Substitutions in a minibinder against an Hpt domain-containing protein

The target is an Hpt domain-containing protein from Litorivivens sp.

Target sequence: MIADDDYADLRIFFADEATECLNRCRAALTAFAAGEYTELTMGGVRRDFHNIKGTALSLPGLEVLGESAAQCERVAEALDRGQLAMNPGVLGLLNAGADYLAVQFQRVRASATPQAMPAVLWKKFEYCRDRILQLESAAPSSDPLSLDDELKSL

Starting binder: EEEEEEEEEEEEILELISLILLRMMKSLFEREFEVEEEEREVRRRQRERGDDDEDGDEEIAELRRRKEELREPLREILGKFAFIFFIRQARN

Predicted complex (target, then binder):
Amino acid sequence: MIADDDYADLRIFFADEATECLNRCRAALTAFAAGEYTELTMGGVRRDFHNIKGTALSLPGLEVLGESAAQCERVAEALDRGQLAMNPGVLGLLNAGADYLAVQFQRVRASATPQAMPAVLWKKFEYCRDRILQLESAAPSSDPLSLDDELKSL
Amino acid sequence: EEEEEEEEEEEEILELISLILLRMMKSLFEREFEVEEEEREVRRRQRERGDDDEDGDEEIAELRRRKEELREPLREILGKFAFIFFIRQARN
């Protein structure tokens, strides 16, 4: 149970808004993977994760969700900037991250303590983070990095 | 019945205040996002030049100051919400 404190109502209202936002992100990610039209861009997905990250990190009890949103934001940013190739594996990873967050915000709405991201999923995000950081320290390249083979093996 | 209606009206007011505070928080993070985008663009131009770029370094320092300035309104928003909740608890 999350503590009944000065922020309890604020956490619940945030959870409602975040759930709607994450459902839109999941639909967009599915459309990207299918090559279908969607009005929400990867830049919009990136912005949505940014806003969820900021608010969750600011509310006591939701810090783990903010840290998870930061991982999603980093991958979405790399896709938006063309650092990572927009392949099914990494899009599926983002979709799984958004799904995890949506599930946890439903727990927050029920006043339950958010659970940490499953270790397998977290490991994939850490792998992406490490590869993105390596790209930033290396000489510039015009070719987007494909991570799909590595993500499947993890 | 009259007490029940007054209690419901107070709950609606607190709900509205909570939603307004969430809207203000979102607005602050939208502004933060825009500042971060500007900083990334400056850093991209610095990497392309490959030089020690004092004008770029100064621009980045200014963008970081603007980002830090957004932190004070965030603390005020959270403090106002905690104060409103405290007043509600004192009345009950």

All structures and outcomes here come from computation, and none from measurement.

1. What does R40Y do to the starting binder? Arg40, on the binder's first helix, forms a salt bridge with target Glu77 but lies near the target's positive Arg46 and Arg81. Prediction: The substitution is helpful, and this design becomes the current lead, the basis of each new design until it is replaced. Tyr40 rests against target Arg81. Relief from charge repulsion probably outweighs the lost salt bridge.

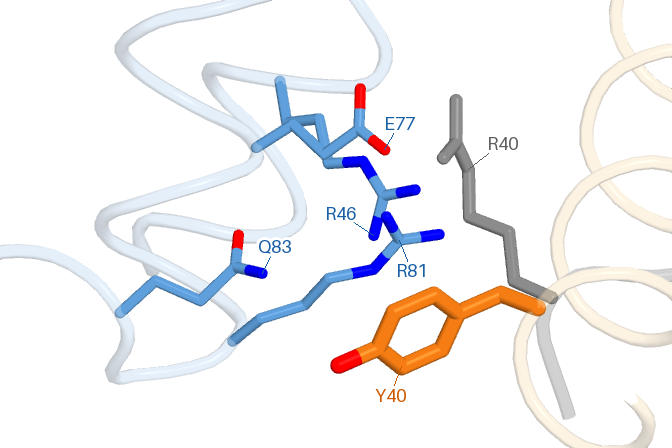
R40Y, with the old side chain in gray, the new one in orange, and target Arg46, Glu77, Arg81 and Gln83 in blue. In every panel, a dashed line is a polar contact in that particular model; the discussion ignores those that don't recur across predictions.

2. What happens with F29Q, E37L and F85M together? In the binder, Phe29 lies against target Gly54 and Thr55, Glu37 pairs with target Arg46 and Arg81, and second-helix Phe85 touches target Asp5 and Asp6. Prediction: The calculation strongly disfavors this design. Gln29 makes hydrogen bonds to target Asn51 and Thr55, Leu37 only grazes target Arg46, and Met85 meets target Asp9. The new contacts may not repay the lost aromatic packing and Glu37 salt bridges, though no substitution can be blamed alone.

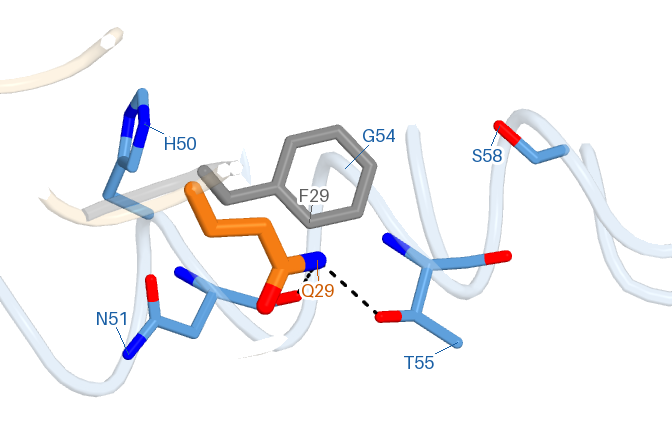
F29Q beside target His50, Asn51, Gly54 and Thr55.

3. How does E32W fare? Binder Glu32, on the first helix, leans on target His50 and forms a hydrogen bond with it. Prediction: This is a far poorer predicted binder, with no reliable placement on the target. Tryptophan may be too bulky here, and it lacks glutamate's hydrogen-bond-accepting oxygens.

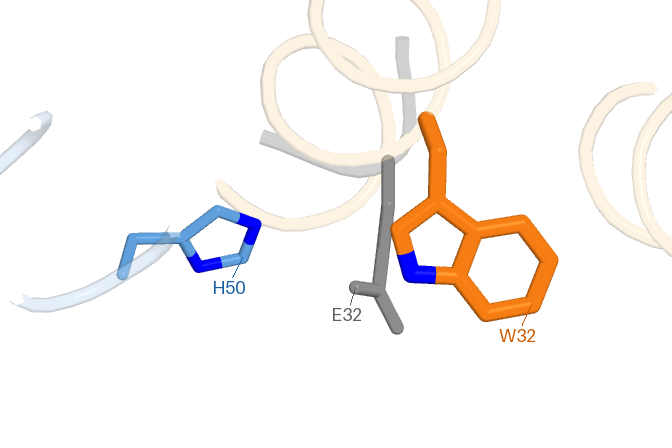
E32W, overlaid on the current lead's pose, beside target His50.

4. What follows from S18L, P73G and L78H? Binder Ser18 touches target Phe13, while on the binder's second helix Pro73 has no lasting target contact and Leu78 meets target Tyr7. Prediction: The calculation favors this design, which becomes the current lead with R40Y retained. Leu18 settles against target Leu10, His78 meets target Ser58, and Gly73 still has no steady partner. Binder Met25 also reaches target Ser58, and binder Phe85 replaces Phe81 against target Tyr7. Better nonpolar packing is a plausible reason, but the credit belongs to the set.

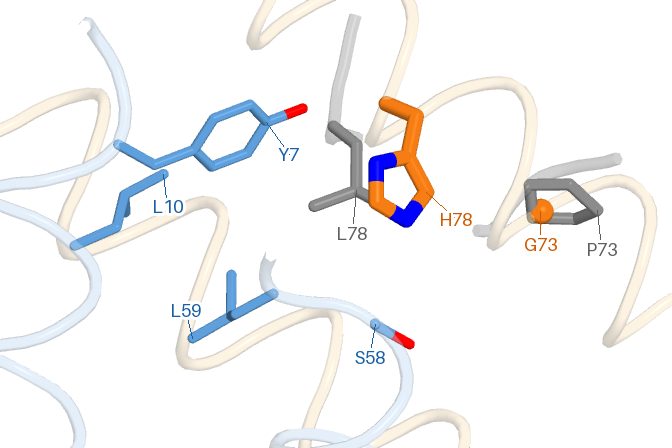
L78H and P73G, with target Tyr7, Leu10, Ser58 and Leu59.

5. What about F33L, E37I and Y40L, on successive turns of the first helix? In the binder, Phe33 lies against target Arg46, Arg47 and His50, Glu37 bridges target Arg46 and Arg81, and Tyr40 touches that same Arg81. Prediction: The combination is very harmful, and the model finds no dependable bound arrangement. Aliphatic side chains offer neither negative charge nor aromatic faces, both of which probably suit this arginine-rich patch.

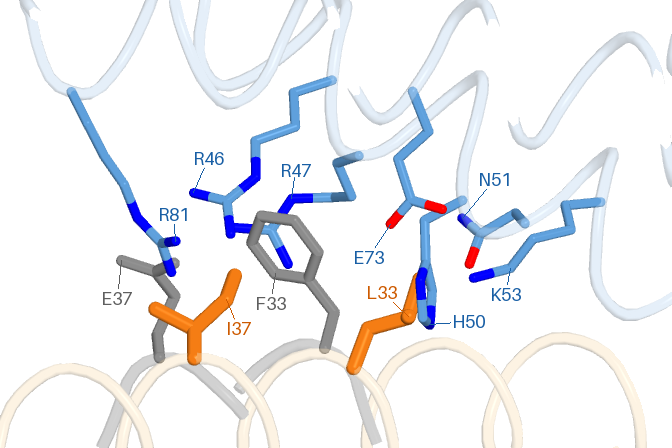
F33L and E37I, overlaid on the current lead's pose, near target Arg46, Arg47, His50 and Arg81.

6. How do L18I, F33Y and F85Y compare with the current lead? Binder Leu18 touches target Leu10, binder Phe33 covers target Arg46, Arg47 and His50, and binder Phe85 meets target Asp6, Tyr7 and Leu10. Prediction: The design is a much poorer predicted binder. Ile18 adds target Phe13 and Tyr33 adds a hydrogen bond to target Arg46, but Tyr85 keeps only Asp6. Binder Glu32 loses its hydrogen bond to target His50, and binder Glu34 its salt bridge to target Arg47. Together, even conservative changes seem able to disturb the fit.

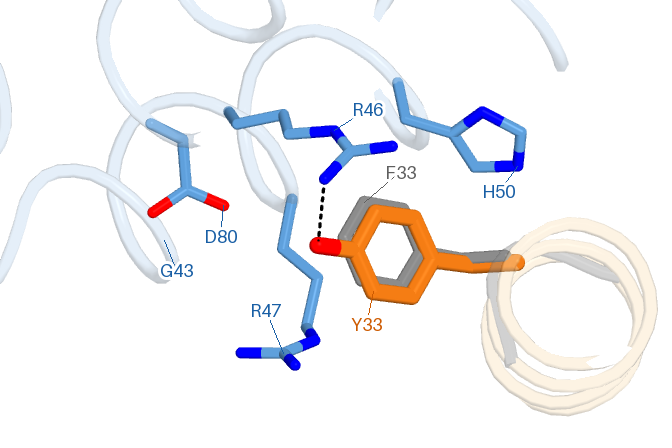
F33Y among target Arg46, Arg47 and His50.

7. Where do L18T, F29M and E37A take the design? Binder Leu18 contacts target Leu10, the binder's Phe29 ring spans target Asn51, Gly54 and Thr55, and binder Glu37 pairs with target Arg46 and Arg81. Prediction: They are heavily disfavored by the calculation. The binder's position becomes uncertain, so new contacts cannot be read. Giving up nonpolar bulk, a flat ring and a complementary charge at once may remove too much support.

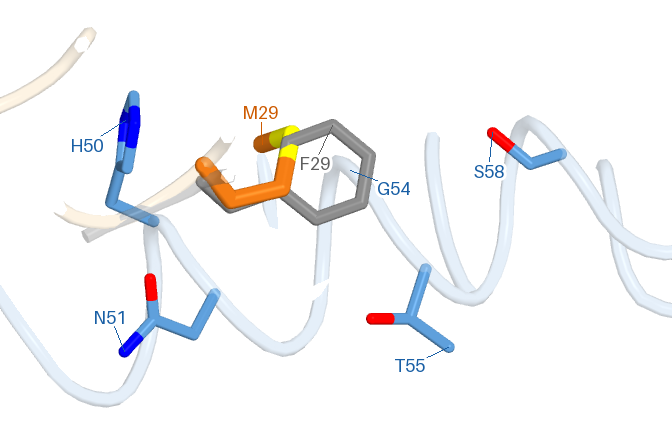
F29M with target His50, Asn51, Gly54 and Thr55.

8. What is the effect of E15I, F33E and F81L? Binder Glu15 sits near the similarly charged target Asp9, binder Phe33 rests on target Arg46, Arg47 and His50, and binder Phe81 touches target Leu10. Prediction: This set is very harmful, and no trustworthy complex emerges. An acid may be unable to replace the Phe33 ring even beside arginines, although the other substitutions could also contribute.

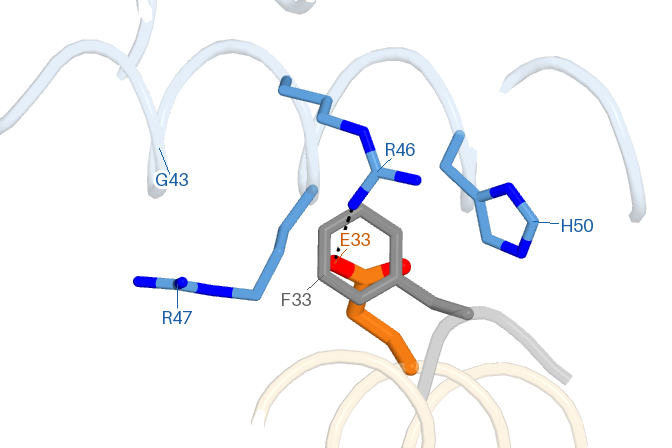
F33E with target Gly43, Arg46, Arg47 and His50.

9. What comes of L19F, F29H and Y40S? In the binder, Leu19 meets target Phe13, Phe29 covers target Asn51, Gly54 and Thr55, and Tyr40 leans on target Arg81. Prediction: A far poorer predicted binder results. Phe19 has no steady contact, and Ser40 forms a hydrogen bond to Arg81. His29 keeps a backbone hydrogen bond to target His50 but packs only against Gly54. Thinner packing along the first helix is a likely cause.

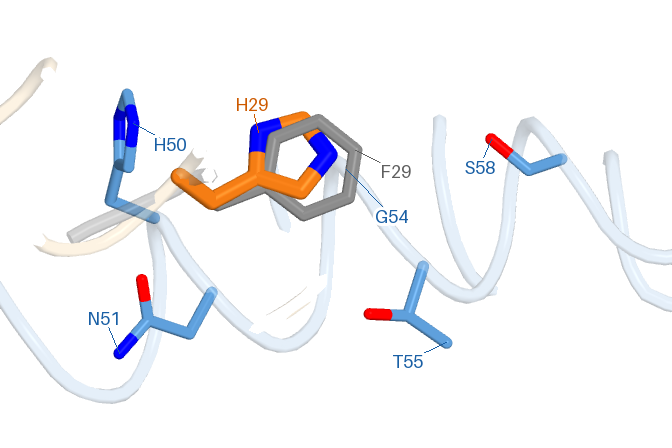
F29H next to target His50, Asn51, Gly54 and Thr55.

10. What does M25S do alone? Binder Met25 reaches from the first helix to target Thr55 and Ser58. Prediction: The calculation strongly disfavors it. Ser25 holds no steady contact, and binder Leu22 leaves target Phe14, although binder His78 gains a hydrogen bond to Ser58. Serine is probably too short to fill the space that methionine occupies.

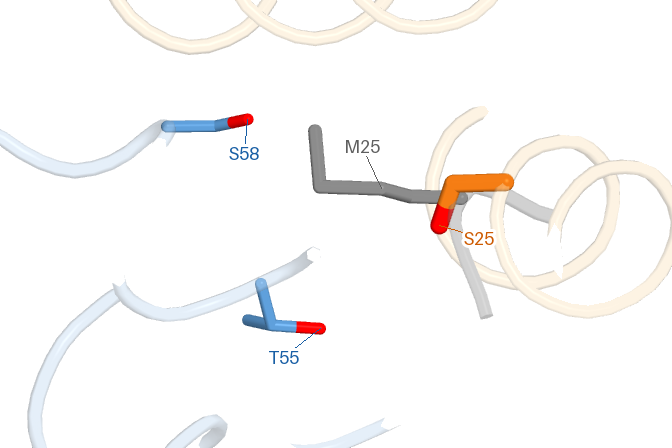
M25S opposite target Thr55 and Ser58.

11. How does the design respond to E32N? Binder Glu32 both touches target His50 and forms a hydrogen bond with it. Prediction: The substitution is harmless, leaving the outcome about the same, and is not carried forward. Asn32 preserves the hydrogen bond without the packing. Set beside E32W, this suggests that a modest polar side chain suffices and negative charge is optional.

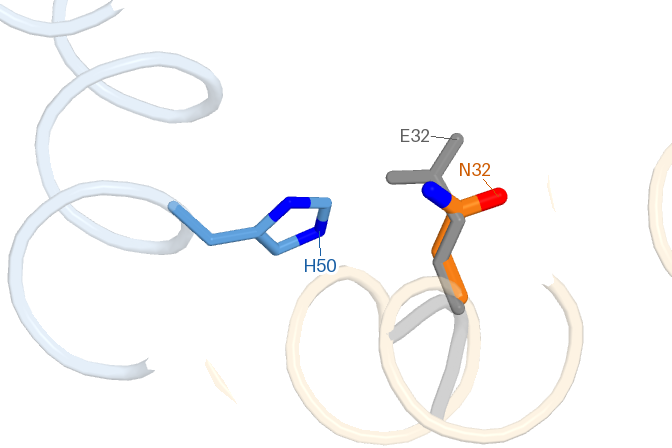
E32N beside target His50.

12. What might L74A do? Binder Leu74, on the second helix, only brushes target Ser58. Prediction: It is very harmful. Ala74 has no steady contact and the binder shifts, its Met25 leaving target Thr55 and its Phe29 leaving target Asn51, while its second helix gains contacts with target Ser58 and Leu59. Leucine may support the arrangement of the binder's helices, a role that its slight target contact would not reveal.

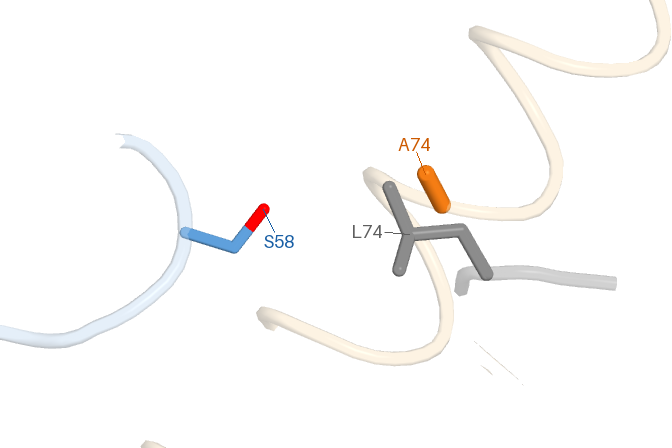
L74A near target Ser58.

13. How do E32Q, E36H and Y40N fare together? Binder Glu32 has a hydrogen bond to target His50, binder Glu36 lies near the likewise negative target Glu73, and binder Tyr40 rests on target Arg81. Prediction: The design is strongly disfavored by the calculation. Gln32 retains the hydrogen bond, His36 finds no steady partner, and Asn40 hardly reaches Arg81. Lost packing at binder positions 32 and 40 may outweigh any relief from repulsion, but the effects cannot be separated.

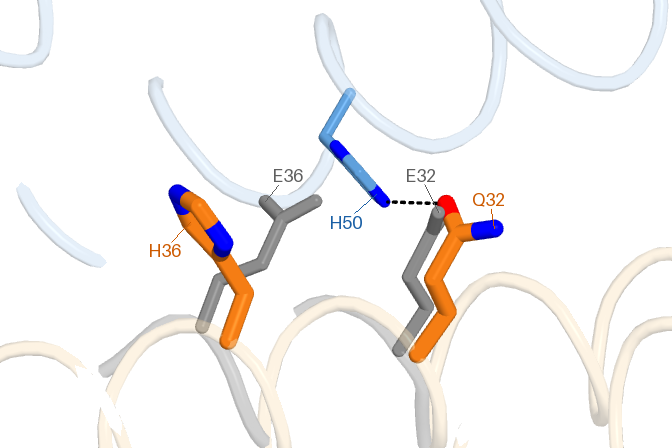
E32Q and E36H with target His50.

14. What happens with L22R? Binder Leu22, on the first helix, nestles against target Phe13 and Phe14. Prediction: This is a much poorer predicted binder. Arg22 keeps Phe13 and forms a salt bridge with target Glu17, but loses Phe14. The binder shifts, and its Leu18 parts from target Leu10. A charged group probably fits this nonpolar patch badly, despite the new salt bridge.

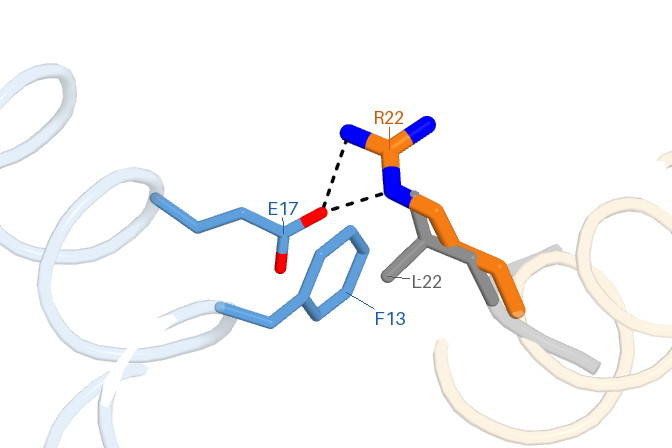
L22R, with the old binder overlaid on the new pose, beside target Phe13 and Glu17.

15. What about E30I? Binder Glu30, on the first helix, lies against target Asn51. Prediction: The substitution is harmful, though less so than L22R. Ile30 only grazes Asn51, and the binder's Leu22, Met25 and Glu34 lose their respective contacts with target Phe14, Thr55 and Arg47. A branched nonpolar side chain may suit this polar neighbor poorly and unsettle the helix.

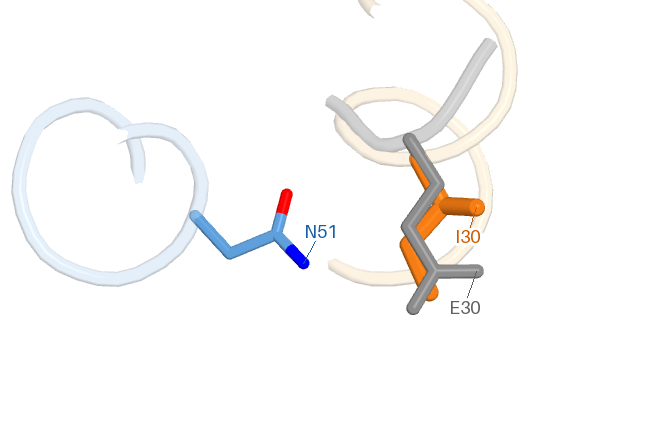
E30I next to target Asn51.

16. What do E36Q, H78F and F81Y bring? Binder Glu36 sits near target Glu73, while the binder's His78 and Phe81 touch target Ser58 and Leu10, respectively. Prediction: The calculation heavily disfavors them and cannot place the binder with confidence. The altered rings may disrupt the second helix's fit, but there are no dependable contacts to explain the result.

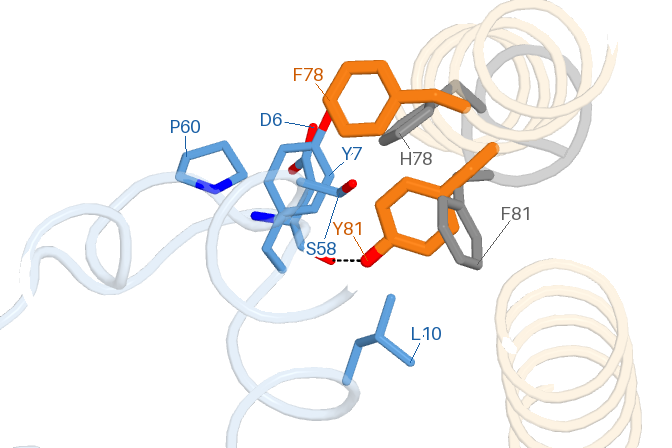
F81Y and H78F with target Tyr7, Leu10 and Ser58.

17. What is the effect of E2F? Binder Glu2, at the start of the first helix, has no lasting contact with the target. Prediction: The substitution is harmless but brings no clear gain, so the current lead stands. Phe2 has no steady partner either, probably because it lies too far from the interface.

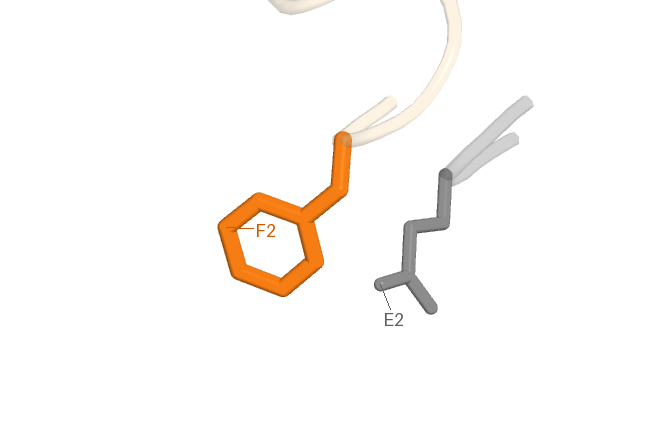
E2F, with no target residue near enough to draw.

The best design overall is design 4, which carries S18L, R40Y, P73G and L78H and is a far better predicted binder than the starting sequence.

Final binder: EEEEEEEEEEEEILELILLILLRMMKSLFEREFEVEEEEYEVRRRQRERGDDDEDGDEEIAELRRRKEELREGLREIHGKFAFIFFIRQARN

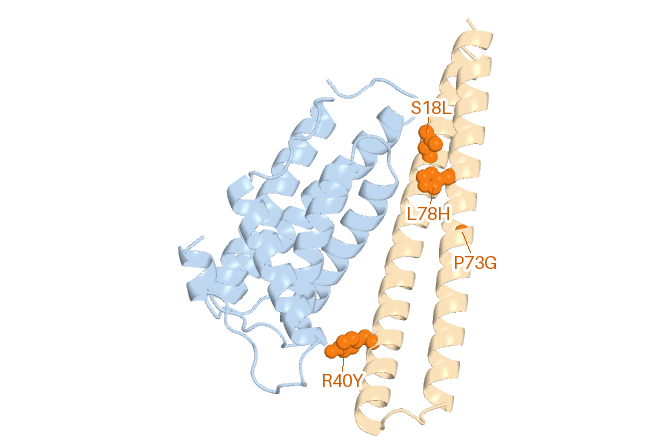
The final complex, with the target in pale blue, the binder in pale orange, and side chains that differ from the start as orange spheres.

What does this target want from a binder? The predictions favor nonpolar side chains over target Tyr7, Leu10, Phe13 and Phe14, supplied by binder Leu18, Leu19, Leu22, Phe81 and Phe85. Over target Gly54, Thr55 and Ser58, they favor the binder's long Met25 and flat Phe29, with His78 and Leu74 alongside. Target His50 and Asn51 suit polar partners: glutamate or asparagine at binder position 32, and glutamate at 30. Against target Arg46, Arg47 and Arg81, the favored binder combines the rings of Phe33 and Tyr40 with the acids Glu34 and Glu37.

Single substitutions argue against arginine at binder positions 22 and 40, small side chains at 25 and 74, tryptophan at 32 and isoleucine at 30. The case for keeping binder Phe29, Phe33, Glu37, Phe81 and Phe85 is less direct, since they change only in combinations. Overall, the predictions favor preserving packing and easing repulsion near the target's arginines, and they disfavor trading that packing for an extra hydrogen bond or salt bridge.